The binder covers a mostly helical patch on a RapZ C-terminal domain-containing protein from Streptomyces. The patch presents a tyrosine among alanines, leucines and a valine, bordered by charged side chains and by loops with backbone groups available for hydrogen bonds. An 80-residue minibinder meets it with helices 1 and 3.

Target sequence: MTSDLMGSQSPHALIQTVITSYGDGHHDAPRGDALRVDTRPLRNPPEDPAMRDRMLHSTGLDPEVRAYVLSSPGAERLIDRSTRRALALLGQARAGRRVDLHVVCGGGRHRSVAVAEEVAERLRAAGYGVETEHPHITRPILRWHPLLTEHELAALRLLARGWHHLEVAKELSVRPETAGRLLYRVQIHLHARTLYEAVAQGCALGIIDPAPPGYPDRRSTPPAP

Starting binder sequence: SSLKNPEVYVLSAKVAEEEADKTIKKIFKKTGSDKLTEEDIEEVIDAVIEKLKEKVGEEFVKFLELLIRKGLHQDLEPYL

Modelled complex:
Amino acid sequence: MTSDLMGSQSPHALIQTVITSYGDGHHDAPRGDALRVDTRPLRNPPEDPAMRDRMLHSTGLDPEVRAYVLSSPGAERLIDRSTRRALALLGQARAGRRVDLHVVCGGGRHRSVAVAEEVAERLRAAGYGVETEHPHITRPILRWHPLLTEHELAALRLLARGWHHLEVAKELSVRPETAGRLLYRVQIHLHARTLYEAVAQGCALGIIDPAPPGYPDRRSTPPAP
Amino acid sequence: SSLKNPEVYVLSAKVAEEEADKTIKKIFKKTGSDKLTEEDIEEVIDAVIEKLKEKVGEEFVKFLELLIRKGLHQDLEPYL
């Protein structure tokens, strides 16, 4: 049975929450409006002598590190409170506007990463589109030229022609959820909170053109396919 | 032309966000609801279009109106 027949896709395949972990010790906090979640009171794996050597080469994405962090005193209360606050805001949010969370610890590799992933799982279980970002977790920084993969650029070009995100999914022969993640990555790379802002930023950077040259009025002179 | 000026696109996104937020607030206060009808969504979009004409310019809006309307509509759909 296909997802179309079962109605299993979310009301829209867009990302409604971005949860960003970070380390305050890097003096490079994420910008923008977000709920702040402070994980610094939780157990810090590098400071635990029994765990330190193993944890220095791991991150909060590692199941053992995640379990260690999440078993900290107060972790469940923190996660539950943060999830409930996010759900309340998501219930009130305007369409297309994200409700973001910034999750802090000292280094941005263990505690904040583990908590961000757990909150993300709970919000996904409640039916929301959620992505996590871990800018201080040693991942590569190449995300400009090519800021966008070929698929991401293709998706942005279709949006720039006025296509709905579900039409983008169909044109690219991907599931709506996959198109949602493509557009989320486009929004991240272009620092855009809505799809219109993503198109506007793409135009400003010169990586897309929302109209073909010489054909400004589609009704009079439709472009050839 | 304005279509080649990067700053115009950035301004358009800022103006659109600010005017949409303002108009949605007015509608929610009037209706007491956190949902928008299709008519409400069109009211928000119309308000944004008029503000864009004022702040960004009629040439920009004339060329891009279909794009702007469709983009805003899909950004607002979850309020339905």
């Amino acid at each position: 049975m296909t997802s179309d027949l079962m109605g299993s896709q979310s009301p829209h395949a867009l990302i409604q929450t971005v949860i960003t972990s970070y380390g305050d010790g890097h003096h490079d906090a994420p910008r923008g409006d977000a709920l702040r979640v402070d994980t610094r009171p939780l157990r810090n794996p590098p400071e635990d002598p029994a765990m330190r050597d193993r944890m220095l080469h791991s991150t909060g994405l590692d199941p053992e590190v995640r379990a260690y962090v999440l078993s900290s005193p107060g972790a469940e209360r923190l996660i539950d409170r943060s999830t409930r606050r996010a759900l309340a805001l998501l219930g009130q949010a305007r369409a297309g506007r994200r409700v973001d969370l910034h999750v802090v610890c000292g280094g941005g590799r263990h505690r904040s990463v583990a908590v961000a992933e757990e909150v993300a799982e709970r919000l996904r279980a409640a039916g929301y589109g959620v992505e996590t970002e871990h800018p201080h977790i040693t991942r590569p920084i190449l995300r400009w030229h090519p800021l966008l993969t070929e698929h991401e650029l293709a998706a942005l070009r279709l949006l720039a022609r006025g296509w709905h995100h579900l039409e983008v999914a169909k044109e690219l022969s991907v599931r709506p959820e996959t198109a949602g993640r493509l557009l989320y990555r486009v929004q991240i790379h272009l620092h855009a909170r809505t799809l219109y802002e993503a198109v506007a930023q793409g135009c400003a950077l010169g990586i897309i053109d929302p109209a073909p040259p010489g054909y400004p009025d589609r009704r009079s002179t439709p472009p050839a396919p | 032309s304005s279509l080649k000026n990067p700053e115009v696109y950035v301004l358009s996104a800022k103006v659109a966000e600010e005017e949409a937020d303002k108009t949605i607030k007015k509608i929610f206060k009037k209706t007491g609801s956190d949902k928008l009808t299709e008519e409400d969504i069109e009211e928000v979009i119309d308000a944004v279009i008029e503000k864009l004409k004022e702040k960004v310019g009629e040439e920009f809006v004339k060329f891009l109106e279909l794009l702007i309307r469709k983009g805003l509509h899909q950004d607002l759909e979850p309020y339905l």

All structures and effects described here come from computational prediction of the interface, not from measurement. Mutations are always in the binder, and each mutant is made from and compared with the current lead, initially the starting design.

## Mutant 1: E17D and K70A

With E17D in helix 1 and K70A in helix 3, the modelled interface is essentially unchanged. The binder shifts, but the shorter Asp17 keeps the salt bridge to target Arg193, and Ala70 rests on target Gly162 as Lys70 did. Neither contact seems to need the longer side chain. The starting design remains the current lead.

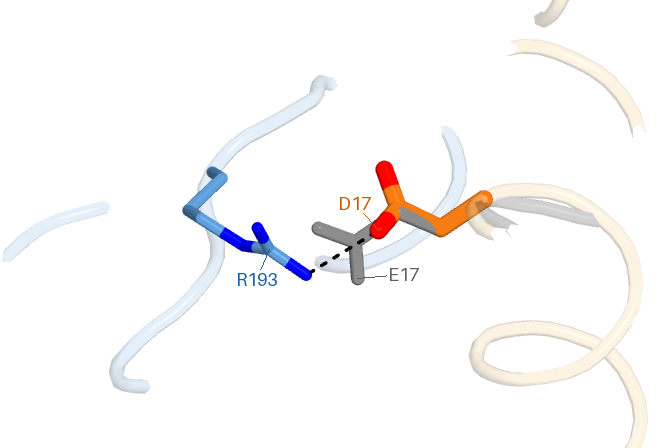
E17D beside target Arg193, with the old side chain in gray, the new one in orange and the target in blue. Throughout, dashed lines are the polar contacts of just the one model drawn; the text goes by what most predictions agree on, which may be fewer bonds.

## Mutant 2: Q74A and D75N

Q74A and D75N, neighbours in helix 3, make the modelled interface deteriorate sharply. In the current lead, Gln74 hydrogen-bonds to the target backbone at Trp163 and His165, and Asp75 does so at Leu195 and Tyr196. The mutant cannot be placed reliably and is dropped. Alanine lacks the amide and asparagine lacks the charge, so either could undermine this polar anchor.

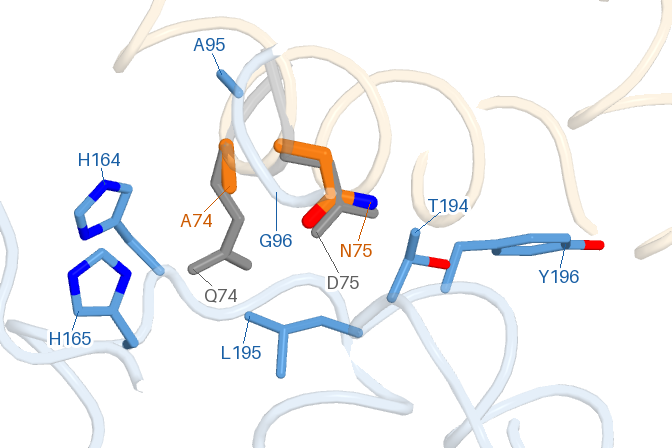
Q74A and D75N laid onto the earlier pose, near target His164, His165 and Thr194 to Tyr196.

## Mutant 3: E77W and P78Q

After E77W and P78Q, late in helix 3, the modelled interface deteriorates severely, and no dependable pose emerges. Tryptophan replaces the carboxylate that hydrogen-bonded to target His164 with a bulky ring. Binder Pro78 had no lasting target contact, though it may shape the end of the helix. The two effects cannot be separated, and neither mutation is kept.

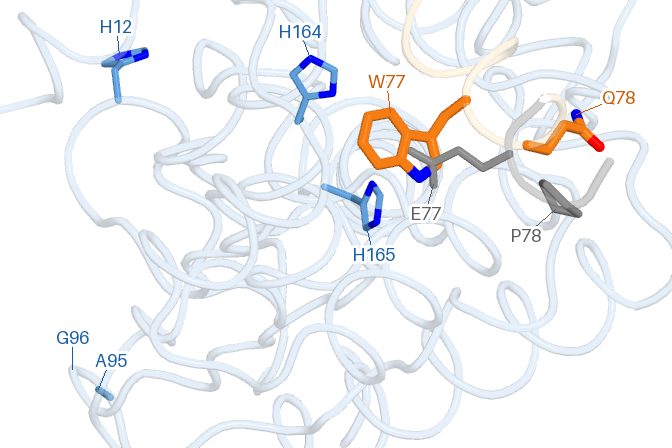
E77W and P78Q with target residues including His164 and His165.

## Mutant 4: E42K and F63R

E42K in helix 2 comes with F63R in helix 3, and the modelled interface improves. Binder Phe63 lay against target Ala211, whereas Arg63 has no regular partner in the shifted pose. Position 42 has none before or after. The contacts do not explain the gain, but both mutations pass into the current lead.

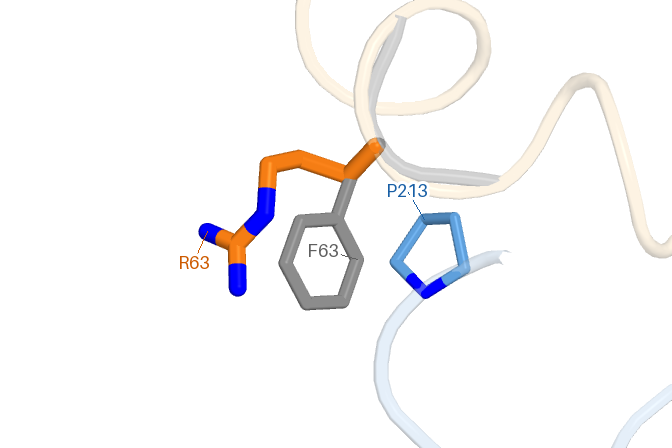
F63R near target Pro213, with the old binder laid onto the new pose.

## Mutant 5: S12N and E17N

Two helix 1 mutations, S12N and E17N, cause the modelled interface to deteriorate greatly. Binder Ser12 hydrogen-bonded to target Tyr196, and binder Glu17 paired with target Arg193. Neutral Asn17 cannot form a salt bridge, and Asn12 may crowd the tyrosine, although the mutant's placement is too uncertain to tell. The pair is discarded.

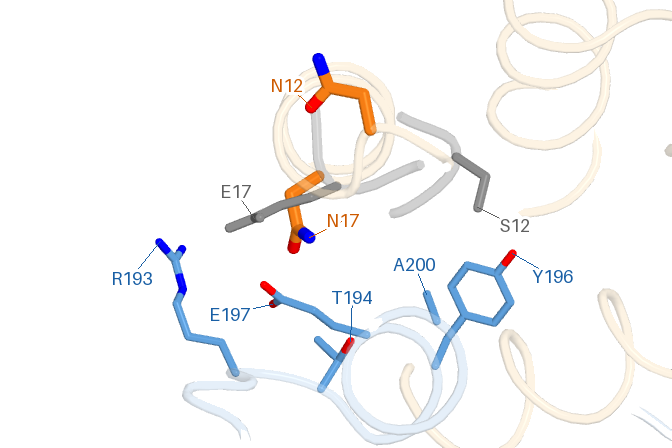
S12N and E17N laid onto the earlier pose, near target Arg193, Tyr196 and Glu197.

## Mutant 6: A20S and P78Q

When A20S in helix 1 accompanies P78Q, the modelled interface deteriorates. Neither position holds a steady target contact in either design, so the cause is probably indirect. Serine favors a helix less than alanine does, and replacing proline frees the local backbone. The current lead stands.

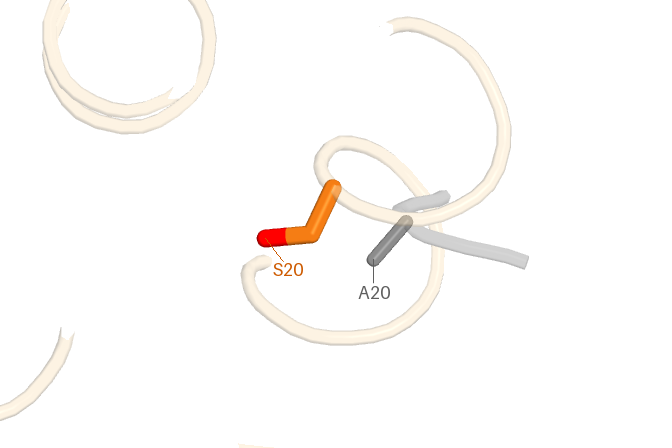
A20S, with no target residue close enough to be drawn.

## Mutant 7: L67K and D75R

L67K and D75R put positive charges on helix 3, and the modelled interface deteriorates steeply, leaving no trustworthy pose. Binder Leu67 sat against target Ala160, Arg161 and Tyr196, where lysine would bring charge to a packing contact beside an arginine. Arg75, in turn, cannot accept hydrogen bonds from the target backbone as aspartate can. Either could explain the loss, and both are dropped.

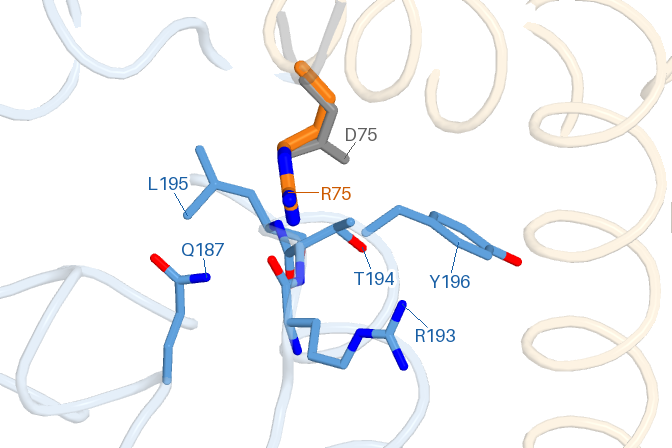
D75R laid onto the earlier pose, near target Arg193 to Tyr196.

## Mutant 8: E7V and F60D

With E7V in helix 1 and F60D in helix 3, the modelled interface deteriorates markedly, and the binder adopts a different pose. Its Glu7 had no stable target contact, its Phe60 only grazed target Tyr196, and neither replacement engages the target. Exchanging an aromatic ring for a charge might disturb the binder's own packing. Neither mutation is retained.

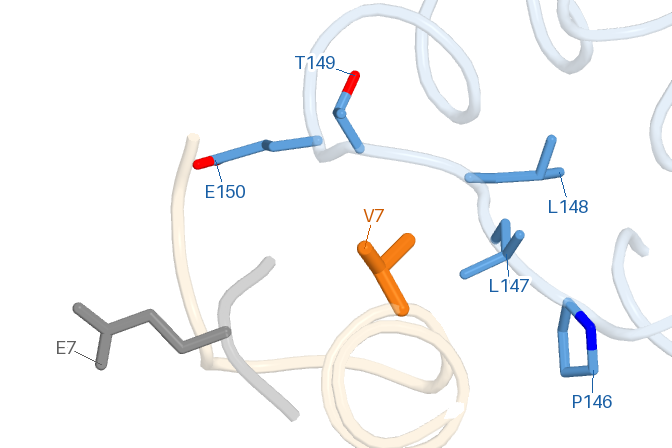
E7V near target Pro146 to Glu150, with the old binder laid onto the new pose.

## Mutant 9: P6A and L67F

Combining P6A, early in helix 1, with L67F makes the modelled interface deteriorate badly. No reliable placement is found, and the mutant is set aside. Binder Pro6 rested on target Ala204, and alanine offers less surface there. Phenylalanine keeps position 67 hydrophobic, but its rigid ring may fit poorly beside target Ala160 and Arg161.

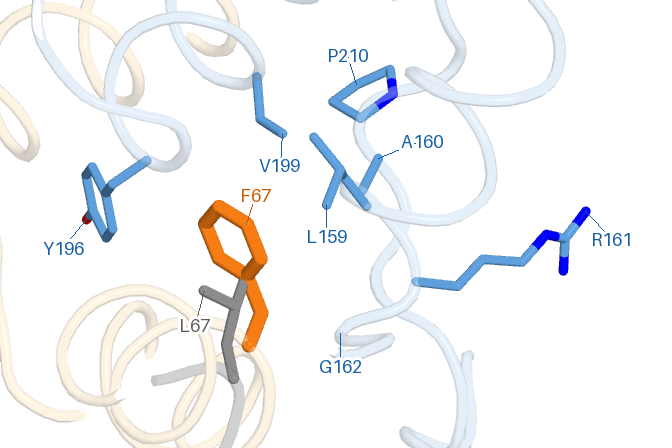
L67F among target residues including Ala160, Arg161, Tyr196 and Val199.

## Mutant 10: L66P and G71V

With L66P and G71V, both in helix 3, the modelled interface improves greatly. Binder Gly71 had no consistent target contact, but Val71 nestles against target Leu159, Leu195 and Tyr196. As the pose shifts, binder Ser12 also gains packing against that tyrosine.

Valine probably fills a hydrophobic space that glycine left empty. Binder Pro66, like the leucine before it, has no steady hold on the target, yet proline can bend a helix and may share the credit. This mutant becomes the current lead.

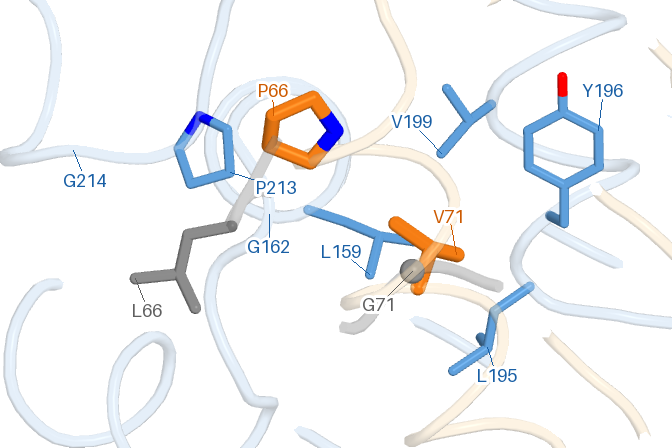
G71V and L66P with target residues including Leu159, Leu195, Tyr196 and Pro213.

## Mutant 11: K4R and V71I

K4R, in the N-terminal loop, and V71I leave the modelled interface about level. Binder Ile71 still touches target Leu195 and Tyr196 in a shifted pose, trading target Leu159 for Val199, while position 4 remains unengaged. The site appears to accept either branched aliphatic side chain. The current lead keeps Lys4 and Val71.

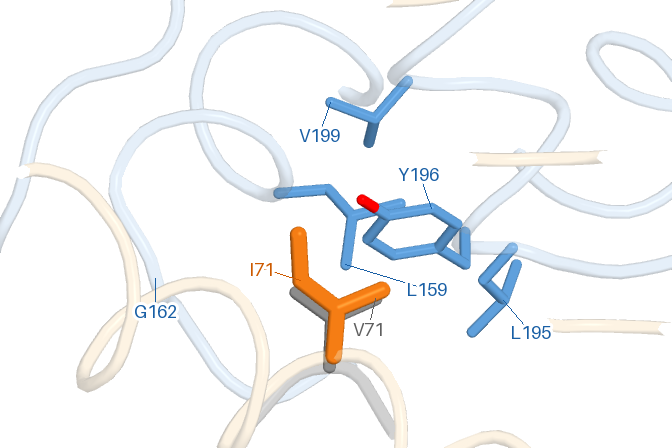
V71I beside target Leu159, Leu195, Tyr196 and Val199.

## Mutant 12: L3W and E77N

Under the loop mutation L3W together with E77N, the modelled interface deteriorates. Position 3 has no persistent target contact either way. Binder Asn77 loses the hydrogen bond to target His164, and binder Gln74 gives up a hydrogen bond to target His165 and its packing against target Leu195. This suggests that Glu77 helps seat the neighbouring polar anchor. The mutant is not carried forward.

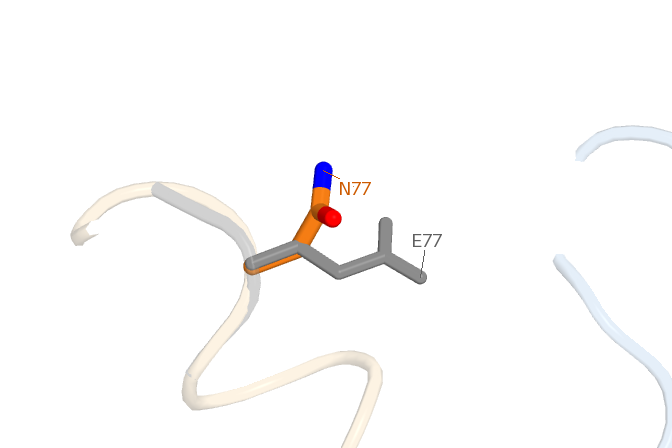
E77N, with the old binder laid onto the new pose and no target residue near enough to draw.

## Mutant 13: N5D and I68T

N5D in the N-terminal loop and I68T in helix 3 make little difference to the modelled interface. Position 5 still has no regular partner, and binder Thr68 leans on target Tyr196 as isoleucine did. In the shifted pose, binder Ser12 loses both its hydrogen bond and its packing with that tyrosine, so those contacts may be dispensable. The current lead is unchanged.

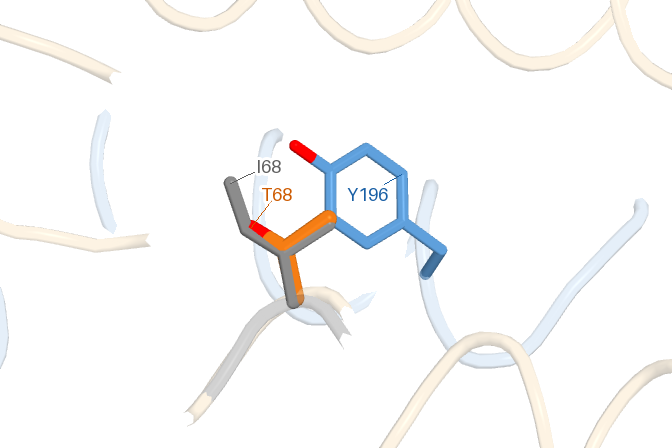
I68T beside target Tyr196.

## Mutant 14: K4F and V71F

K4F and V71F introduce two phenylalanines, and the modelled interface deteriorates. Binder Phe4 finds no target partner. Binder Phe71 keeps target Tyr196 but exchanges Leu159 and Leu195 for Ala160 and Val199. Meanwhile binder Leu67 loses target Ala160, and binder Ser12 no longer packs against the tyrosine. The ring seems too large to fit without displacing its neighbours, and the pair is dropped.

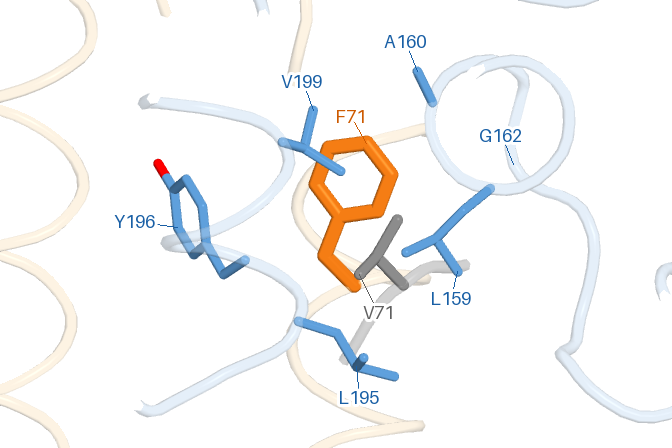
V71F among target Leu159, Ala160, Leu195, Tyr196 and Val199.

## Mutant 15: F60M and L67A

The helix 3 pair F60M and L67A makes the modelled interface deteriorate. Binder Ala67 still reaches target Arg161 but not Ala160, and binder Met60 lacks phenylalanine's faint contact with target Tyr196. Binder Ser12 also loses its packing as the pose moves. Reduced hydrophobic coverage is a plausible cause, and neither mutation is kept.

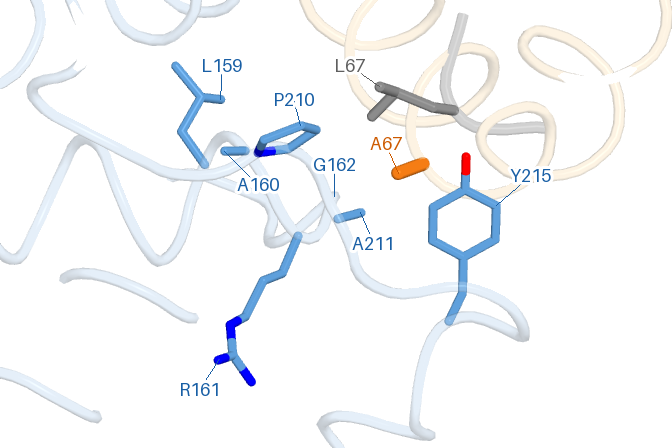
L67A near target residues including Ala160, Arg161 and Pro210.

## Mutant 16: A13L and E77T

When A13L in helix 1 joins E77T, the modelled interface deteriorates sharply. Binder Leu13 touches target Tyr196 and Glu197 as alanine did, but binder Thr77 lacks the hydrogen bond to target His164. Packing is also lost between binder Val71 and target Leu159, and between binder Ser12 and target Tyr196. Leucine's bulk may push the binder aside, compounding the missing bond. The current lead stays.

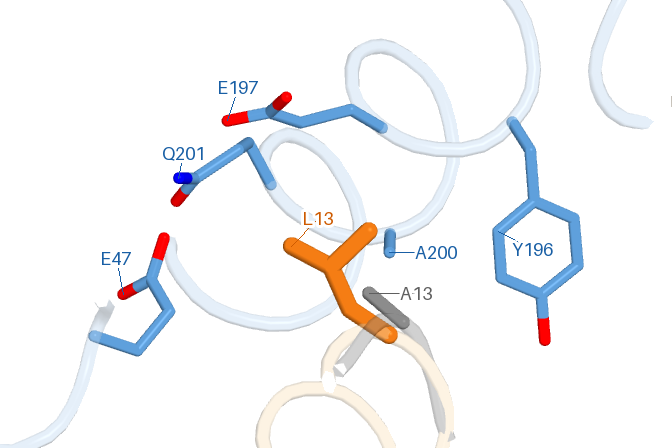
A13L near target Tyr196, Glu197, Ala200 and Gln201, with the old binder laid onto the new pose.

## Mutant 17: Y9F and A13D

With Y9F and A13D in helix 1, the modelled interface deteriorates severely, and the pose becomes uncertain. Binder Tyr9 lay across target Ala200, Cys203 and Pro210, and phenylalanine preserves its ring. Binder Asp13 would put a negative charge beside target Glu197, which seems the likelier problem, though the lost hydroxyl cannot be excluded. Both mutations are discarded.

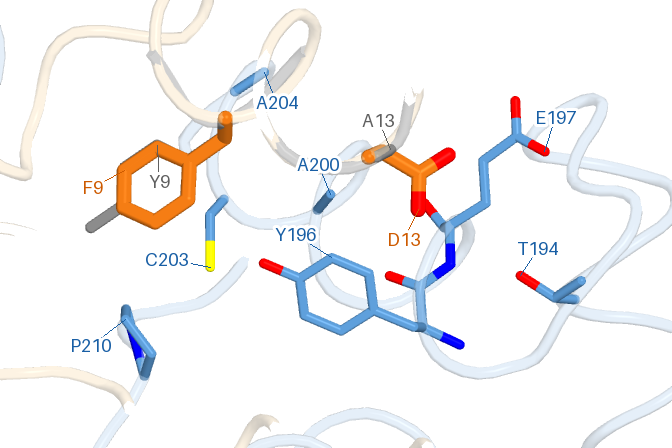
Y9F and A13D laid onto the earlier pose, near target Tyr196, Glu197, Ala200 and Cys203.

## The resulting design

The best design overall is mutant 10, carrying E42K, F63R, L66P and G71V. Its modelled interface improves greatly on the start and is predicted with confidence.

Final binder sequence: SSLKNPEVYVLSAKVAEEEADKTIKKIFKKTGSDKLTEEDIKEVIDAVIEKLKEKVGEEFVKRLEPLIRKVLHQDLEPYL

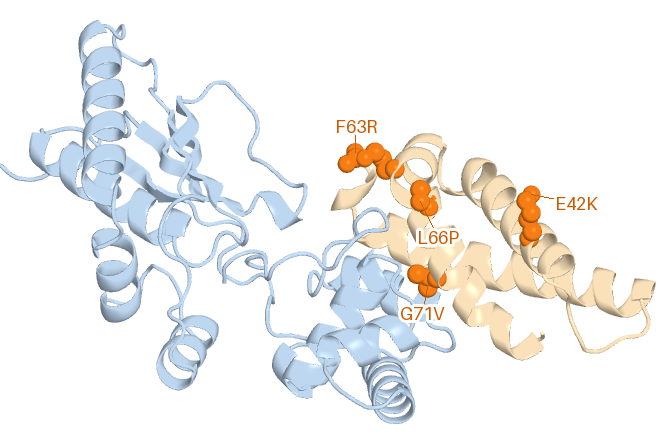
The final complex, with the target in pale blue, the binder in pale orange and side chains that differ from the start as orange spheres.

## What the predictions favor

Because the mutations came in pairs, preferences at single positions are inferences. The predictions favor close hydrophobic packing around target Tyr196: valine or isoleucine at binder position 71, with leucine at 67 covering target Ala160 and Arg161. Binder position 68 tolerates threonine, and 70 tolerates alanine. Further along helix 3, they favor keeping Gln74, Asp75 and Glu77, which hydrogen-bond to the target's backbone and histidines.

On helix 1, the favored arrangement has Pro6 and Tyr9 against the target's nonpolar surface, small residues at 12 and 13, and an acid of either length at 17 facing target Arg193.

The changes to avoid, on these predictions, are an aromatic ring at binder position 71, a charged, aromatic or very small residue at 67, bulk or negative charge at 13, replacement of Phe60 or Pro78, and loss of the hydrogen-bonding groups at 74, 75 and 77.